# Design review: an antibody Fv against a DUF6771 family protein

The starting design is an antibody Fv whose loops sit against a largely helical surface of a DUF6771 family protein from Sphingomonadaceae.

Target: MTSLMISTILAVIERSPQWVRHDLGSRETAIRARAEETLAAMIAAAVQDERDAPSTMQQLTPPLPRPSR

Starting design: VH: EVQLVESGGGLVQPGGSLRLSCAASGFNFGISFMNWVRQAPGKGLEWVGEILTSFSGGTTHYAESVKGRFTISRDDSKNSLYLQMNSLKTEDTAVYYCARNGPRFNPEYWEFLVFDPWGQGTTVTVSS VL: DIVMTQTPLSLSVTPGQPASISCKSSQSLEPTPTSQRLNWVLQKPGQSPQRLIYEASNRASGVPDRFSGSGSGTDFTLKISRVEAEDVGVYYCMQDGLKYTFGQGTKLEIK

Predicted structure:
């Protein structure tokens, strides 16, 4: 359970939107806090989906990043 | 099906108070950021404020035009968003919409939606 | 606060002809080269607003490919390659980088 949780969290961090990655380093408190909350919400959703969804293979293989446009 | 339904609009005198509600369904409300946006008659859209998740203590931010008079709250157990409006002015007359920000996962990618969806709106009229 | 300025405020277009709407922000919306904090919202007559374009150039689900967004930094454009009658309404740009601010709106009408 702990190592699956860590893998899930790592996948969310690795696939977070680029604006989230950028804003986590912001010196502006409001901008940084929103990115932190966004990342936390995405982690929470991924963990809840893992618990609620019957498809364990999808949770072990996080979705690919959205292709560049 | 994702839905947002606002209610509680009505006629109120200047200086009065009114409380709006937004009932949410079809998504994980507790991990969503929620927003109020308004539209005065014949005018454009104006963001009113936001509330983040309860995990951060329910952090709120407001437009300057309503700061100190309006309070956004949420009740995650009821999937409900609220707007308490005090010291109402005639310029607060508008249709008030709620809108969601939150995660959406699909098999190919993860995204964080912004203002998707919008509710149908509820009308507030502030008039003597 | 970030001010969003749209031009024109009103646009009358013959069906089948292109349309272009400009949006300028008072501060850069460019946290990264691939992630512009600029959105376009459409409000059709008598309806609630709906998402049209996000991150400057990505079409929301169900949006026809005749709609395209472009731009970066402070200068953004929404284009409709061939205007159709169903495209009437008010188009708003909106930034979501720091709080949220909307442009004044551009009313599109069929001539």
């Amino acid at each position: 359970m702990t190592s699956l949780m860590i893998s899930t969290i790592l996948a969310v961090i690795e696939r977070s939107p680029q604006w989230v990655r950028h804003d986590l380093g912001s010196r502006e408190t409001a901008i940084r806090a929103r990115a932190e909350e966004t990342l936390a919400a995405m982690i929470a959703a991924a963990v809840q989906d893992e618990r609620d969804a019957p498809s364990t293979m999808q949770q072990l293989t996080p979705p690919l990043p959205r292709p560049s446009r | 099906e994702v839905q947002l339904v606002e209610s509680g609009g009505g006629l109120v005198q200047p200086g009065g108070s009114l409380r709006l509600s937004c009932a949410a369904s079809g998504f994980n409300f507790g991990i969503s950021f929620m927003n109020w946006v308004r539209q005065a008659p014949g005018k454009g859209l104006e963001w009113v404020g936001e509330i983040l998740t309860s995990f951060s203590g329910g952090t709120t931010h407001y437009a300057e035009s309503v700061k100190g008079r309006f309070t956004i709250s949420r009740d995650d157990s009821k999937n409900s968003l609220y707007l308490q409006m005090n010291s109402l002015k005639t310029e607060d007359t508008a249709v008030y919409y709620c809108a969601r920000n939150g995660p959406r996962f699909n098999p190919e990618y993860w995204e964080f939606l912004v203002f998707d969806p919008w509710g149908q709106g509820t009308t507030v009229t502030v008039s003597s | 606060d970030i001010v969003m300025t749209q031009t024109p405020l009103s646009l009358s277009v013959t069906p089948g002809q292109p349309a272009s709407i400009s949006c300028k922000s008072s501060q850069s919306l460019e946290p990264t080269p691939t992630s512009q904090r600029l959105n376009w919202v459409l409000q059709k007559p008598g309806q609630s607003p709906q998402r049209l374009i996000y991150e400057a150039s990505n079409r929301a689900s169900g949006v026809p490919d005749r709609f395209s967004g472009s731009g970066s930094g402070t200068d953004f454009t929404l284009k409709i390659s061939r205007v159709e009658a169903e495209d009437v309404g008010v188009y708003y740009c909106m930034q979501d980088g720091l709080k949220y601010t909307f442009g004044q709106g551009t009313k599109l009408e069929i001539k």

All structures and binding effects here are computed predictions, not measurements. Numbering runs sequentially along each chain, and residues without a heavy-chain or light-chain label belong to the target.

Heavy-chain P103, F105, W110 and F112, all in CDR-H3, cover a mostly nonpolar target patch including T38, A41, M42, A45 and A46. CDR-H2 meets the charged R34 and E37, while CDR-L1 lies against Q18, W19, H22 and D23. Each step is compared with the baseline, the best design so far.

## The helix face around T38 and M42

Step 1 is heavy-chain F33->T + light-chain S35->F + light-chain G97->F. The original phenylalanine rests on E37 and T38, the serine meets Q18, and the glycine has no steady partner. Given these edits, the variant is expected to fall far short of the baseline in binding. No reliable pose emerges, so contacts cannot explain the loss or single out an edit. All three are dropped.

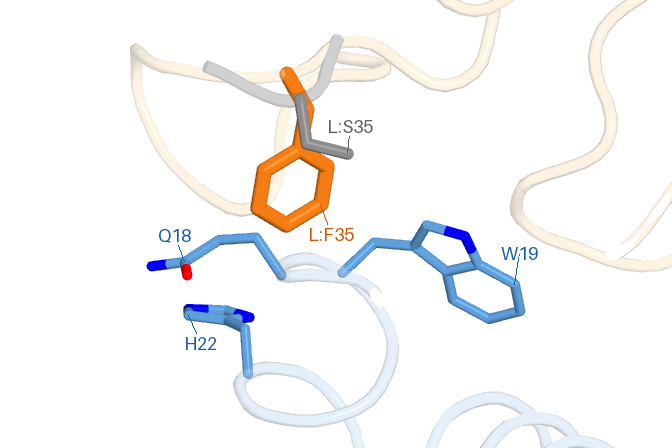
Light-chain S35->F near Q18, W19 and H22, with the old side chain gray, the new one orange and target residues blue. Here and below, any dashes link polar atoms that lie close in one sampled model; the text follows the consensus of the predictions, so the two can differ.

Step 2 is heavy-chain P103->V, where the proline contacts A41, M42 and A45. Think of it as a predicted upgrade to binding, and it carries forward. Valine keeps A41 and M42 as the pose shifts. Heavy-chain T53 gains a backbone hydrogen bond to E37, heavy-chain Y109 reaches R69, and heavy-chain F105 trades A45 and A46 for R15, while heavy-chain E50 loses its salt bridge to R34. Removing proline's backbone constraint may let the loop settle while keeping a compact nonpolar group on the helix.

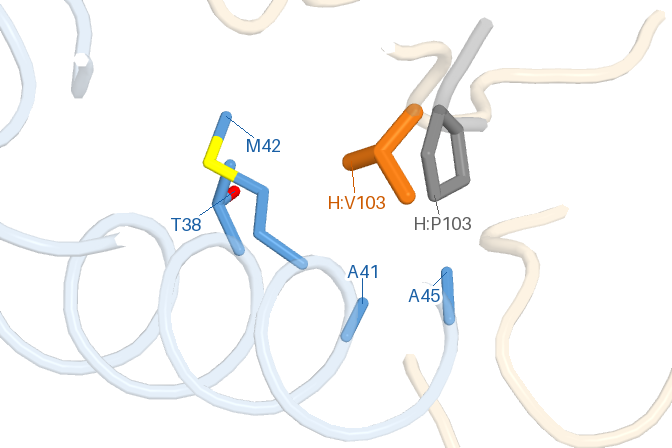
Heavy-chain P103->V beside T38, A41, M42 and A45.

## W19, R34 and the acidic pair

Step 3 is light-chain D96->W in CDR-L3, where the aspartate makes a backbone hydrogen bond to R34. With this edit, modelled binding rises, and the tryptophan joins the baseline. The hydrogen bond survives and the new ring lies against W19, probably burying nonpolar surface that aspartate cannot cover.

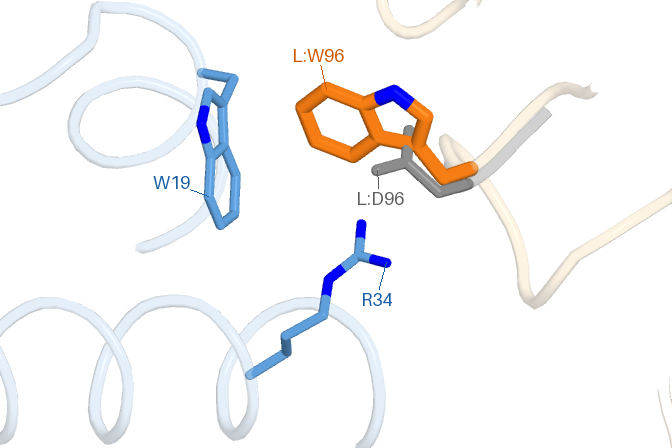
Light-chain D96->W with target W19 and R34.

Step 4 is heavy-chain S56->R + light-chain T34->H + light-chain E55->S. The old serine hydrogen-bonds to E37, the threonine grazes S68 and R69, and the glutamate grazes W19 and R69. The set seems to help predicted binding and is kept. The arginine forms salt bridges with E36 and E37, the new serine hydrogen-bonds to the R69 backbone, and the histidine stays peripheral. Heavy-chain F55 also picks up A40, light-chain T32 meets Q18, and light-chain W96 leans on R34. Charge pairing is a plausible contributor, but no edit is isolated.

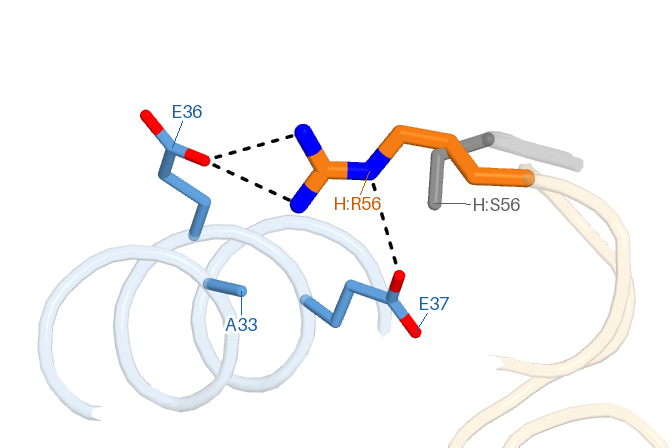
Heavy-chain S56->R near A33, E36 and E37.

## CDR-H3 and its neighbors

Step 5 is heavy-chain P107->Y + heavy-chain F112->M + light-chain H34->Y. The proline skims L60, the phenylalanine covers W19 and T38, and the histidine skims the target's tail at P67 to R69. With these built in, the target is predicted to find an essentially unchanged partner, so the baseline stays. Methionine keeps both contacts, suggesting that a ring is optional there. Heavy-chain Y107 reaches P63, while light-chain Y34 only brushes Q18.

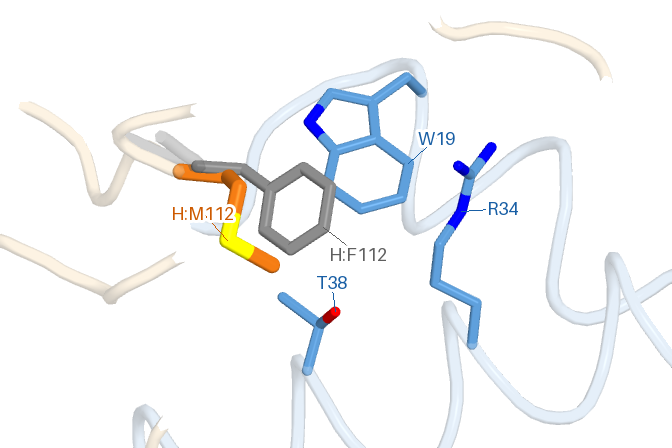
Heavy-chain F112->M among W19, R34 and T38.

Step 6 is heavy-chain V103->F, replacing the valine on A41 and M42. Given this edit, the model expects diminished binding, and valine stays. The ring adds T38 to those contacts, but heavy-chain F112 loses T38 and light-chain T32 loses Q18. The larger side chain probably crowds its neighbor off the helix.

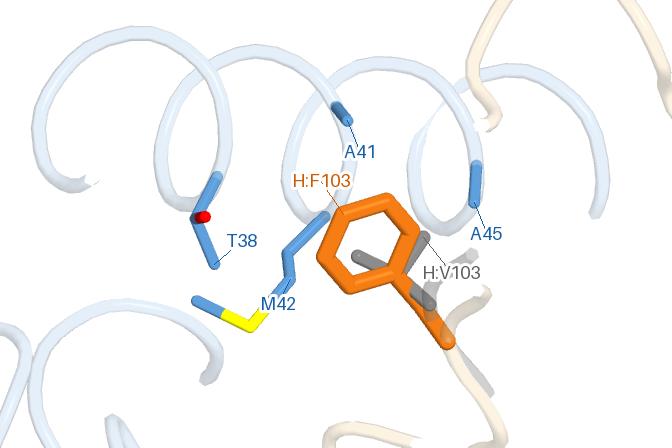
Heavy-chain V103->F beside T38, A41, M42 and A45.

Step 7 is heavy-chain L52->R + heavy-chain V103->I + heavy-chain F105->V. The leucine sits on A33 and E37, the valine on A41 and M42, and the phenylalanine on L60. This variant is expected to bind less well than the baseline and is set aside. Arginine pairs with E37 but comes close to the positive R34, and heavy-chain T53 loses its hydrogen bonds to E37. Isoleucine retains A41 and M42, while heavy-chain V105 finds no stable contact. Repulsion and lost contacts may both matter, though their shares cannot be separated.

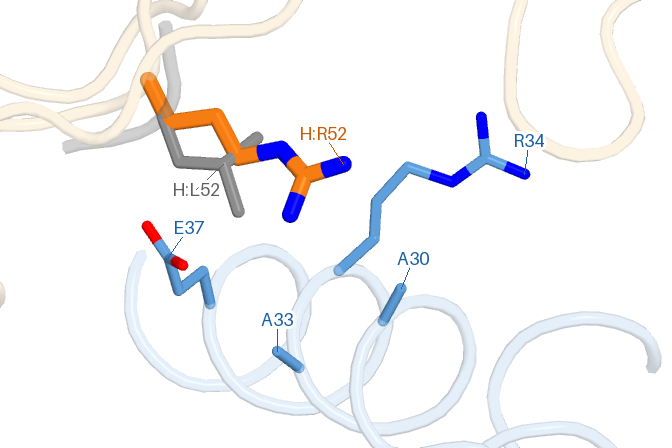
Heavy-chain L52->R near A30, A33, R34 and E37.

## The CDR-L3 edge

Step 8 is light-chain L98->V, where the leucine rests against target I31. Consider it a roughly neutral edit for predicted binding, and leucine stays. The shorter valine hardly reaches I31, which suggests that this contact contributes little.

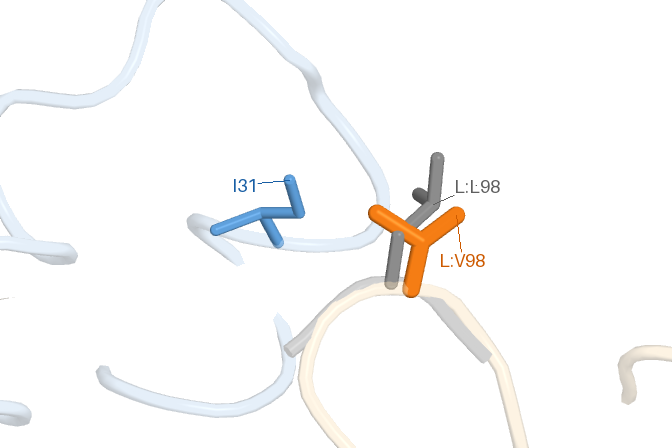
Light-chain L98->V beside target I31.

Step 9 is light-chain K99->D, at a lysine in marginal contact with R34. Modelled binding holds steady, and the edit is not kept. Aspartate has no lasting target contact, although light-chain L98 gains A30. The reversed charge is probably too far from R34 to matter.

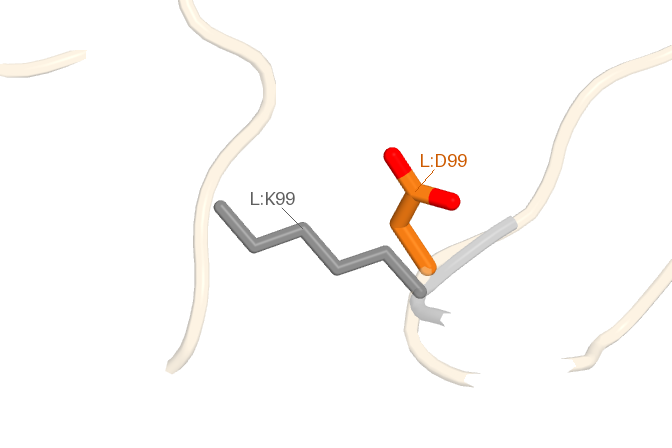
Light-chain K99->D, with no target residue close enough to draw.

## Loops facing the target's tail

Step 10 is heavy-chain F112->L + light-chain H34->Y + light-chain N58->F. The original phenylalanine contacts W19 and T38, while the histidine and asparagine just brush the tail. In the prediction, the set seems binding-neutral, leaving the baseline in place. Leucine holds W19 and T38, tyrosine meets P67 and the new phenylalanine meets R69, but light-chain P31 loses W19. The added tail contacts may be worth little, or may be offset by that loss.

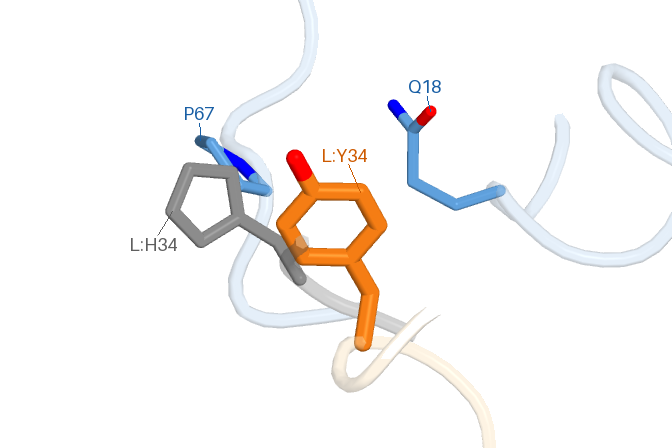
Light-chain H34->Y near Q18 and P67.

Step 11 is heavy-chain F105->I + light-chain H34->I + light-chain Y100->Q. The phenylalanine lies on L60, the histidine grazes the tail, and the tyrosine grazes R34. With these edits, the target is predicted to find a looser partner, so none is kept. Heavy-chain I105 moves onto A45 and A46, light-chain I34 has no steady contact, and the glutamine still grazes R34. Heavy-chain W110 loses A45, heavy-chain R56 its bridge to E37, and light-chain P31 its contact with W19. These indirect losses may explain the drop.

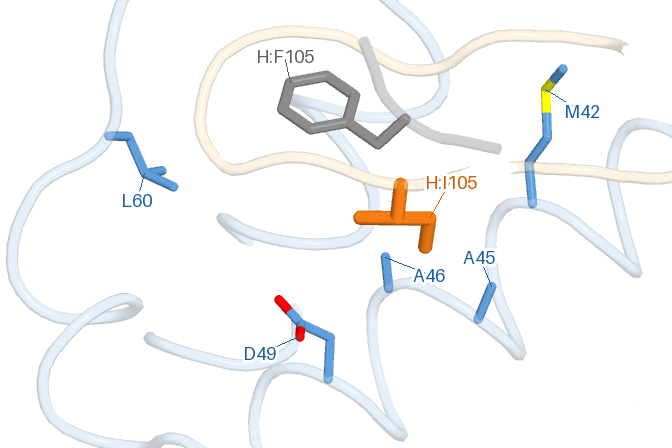
Heavy-chain F105->I with M42, A45, A46, D49 and L60.

Step 12 is heavy-chain Y109->N, where the tyrosine lies against R69. The model expects binding to be about unaltered, and tyrosine remains. Asparagine only skims R15, so the ring's contact with R69 appears dispensable.

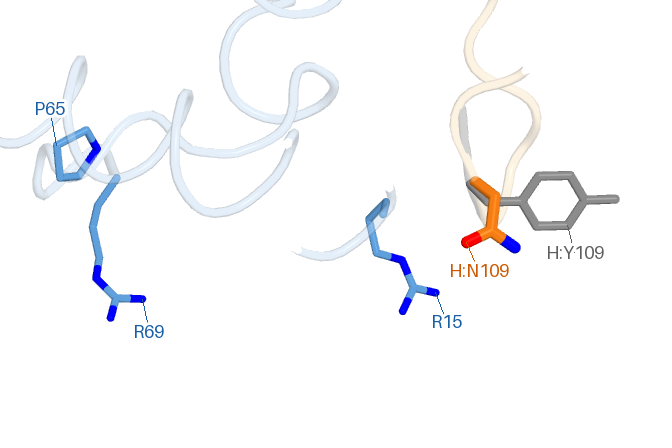
Heavy-chain Y109->N near R15, P65 and R69.

## CDR-L1, CDR-H2 and the rim

Step 13 is light-chain P31->M, at a proline touching W19 and H22. The variant is expected to roughly equal the baseline in binding and is not adopted. Methionine touches the same pair, so its extra length apparently adds nothing.

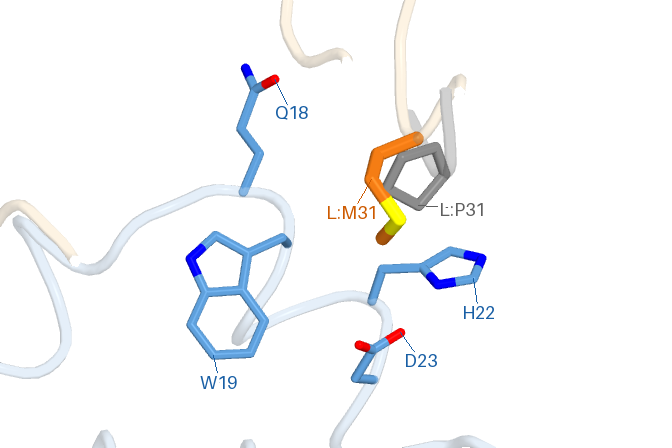
Light-chain P31->M beside Q18, W19, H22 and D23.

Step 14 is heavy-chain R56->K + light-chain H34->Y + light-chain S55->W. The arginine bridges E36 and E37, the histidine brushes the tail, and the serine bonds to the R69 backbone. Think of this set as neutral for computed binding, with the baseline unchanged. Lysine keeps the E36 salt bridge and lies against E37, tyrosine meets S68, and tryptophan contacts W19 and R69. Preserving the positive charge may be enough, though the new rings could mask a loss.

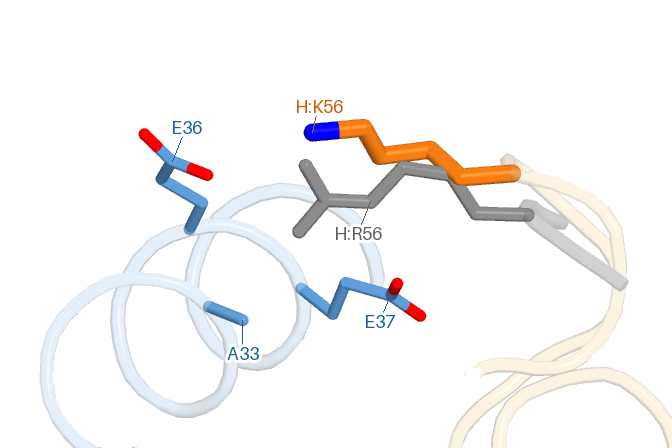
Heavy-chain R56->K near A33, E36 and E37.

Step 15 is heavy-chain F55->Y + heavy-chain Y109->M + light-chain Y100->I. The old residues touch A40, R69 and, faintly, R34, respectively. Predicted binding stays about level, and the set is not carried forward. Methionine settles on R15, while the other two have no steady partner. Heavy-chain R56 loses its E37 bridge here too, so that loss alone is unlikely to explain step 11.

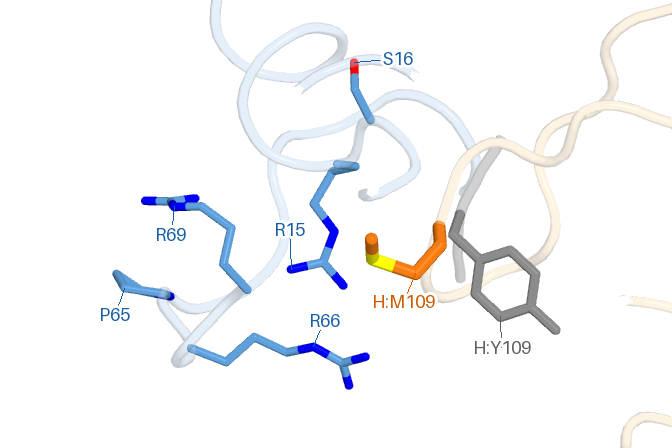
Heavy-chain Y109->M with R15, S16, P65, R66 and R69.

Step 16 is heavy-chain Y109->H, again replacing the tyrosine on R69. It seems binding-neutral in the model, so the baseline stands. Histidine makes only glancing contact with R15, reinforcing the impression of a tolerant position.

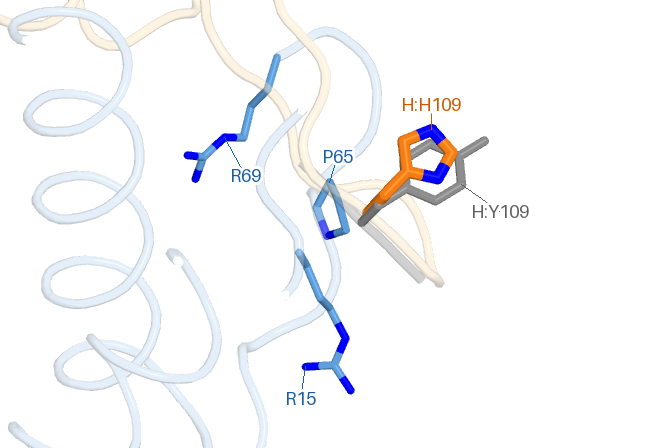
Heavy-chain Y109->H near R15, P65 and R69.

## The whole interface

The top-ranked variant comes from step 4 and is predicted to bind far better than the start, with a confidently modelled interface. It carries heavy-chain S56->R + heavy-chain P103->V + light-chain T34->H + light-chain E55->S + light-chain D96->W.

Final design: VH: EVQLVESGGGLVQPGGSLRLSCAASGFNFGISFMNWVRQAPGKGLEWVGEILTSFRGGTTHYAESVKGRFTISRDDSKNSLYLQMNSLKTEDTAVYYCARNGVRFNPEYWEFLVFDPWGQGTTVTVSS VL: DIVMTQTPLSLSVTPGQPASISCKSSQSLEPTPHSQRLNWVLQKPGQSPQRLIYSASNRASGVPDRFSGSGSGTDFTLKISRVEAEDVGVYYCMQWGLKYTFGQGTKLEIK

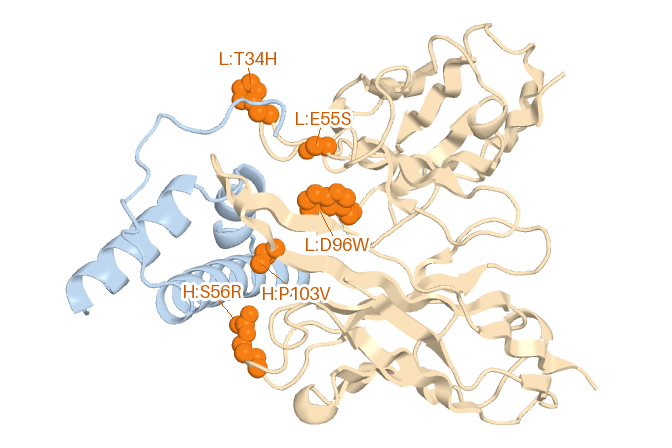
The final complex, with the target pale blue, the binder pale orange and side chains that differ from the start as orange spheres.

The predictions favor nonpolar cover over W19 and the helix face from T38 to A46. The clearest evidence, from single edits, supports a compact valine at heavy-chain 103 and tryptophan at light-chain 96. Heavy-chain F33 and heavy-chain W110 also make broad contact, though neither is tested alone. Around this core, the favored design places a positive side chain at heavy-chain 56 against E36 and E37, hydrogen-bonds heavy-chain T53 to E37, and pairs light-chain R37 with D23.

Heavy-chain 109 and light-chain 31, 98 and 99 tolerate the substitutions tried without predicted gain, as does heavy-chain 112 with methionine or leucine in combined edits. The predictions disfavor a bulky ring at heavy-chain 103. Less certainly, because the evidence comes from combinations, they argue against arginine at heavy-chain 52 beside R34, smaller side chains at heavy-chain 105, and shrinking heavy-chain F33 while adding rings at light-chain 35 and 97.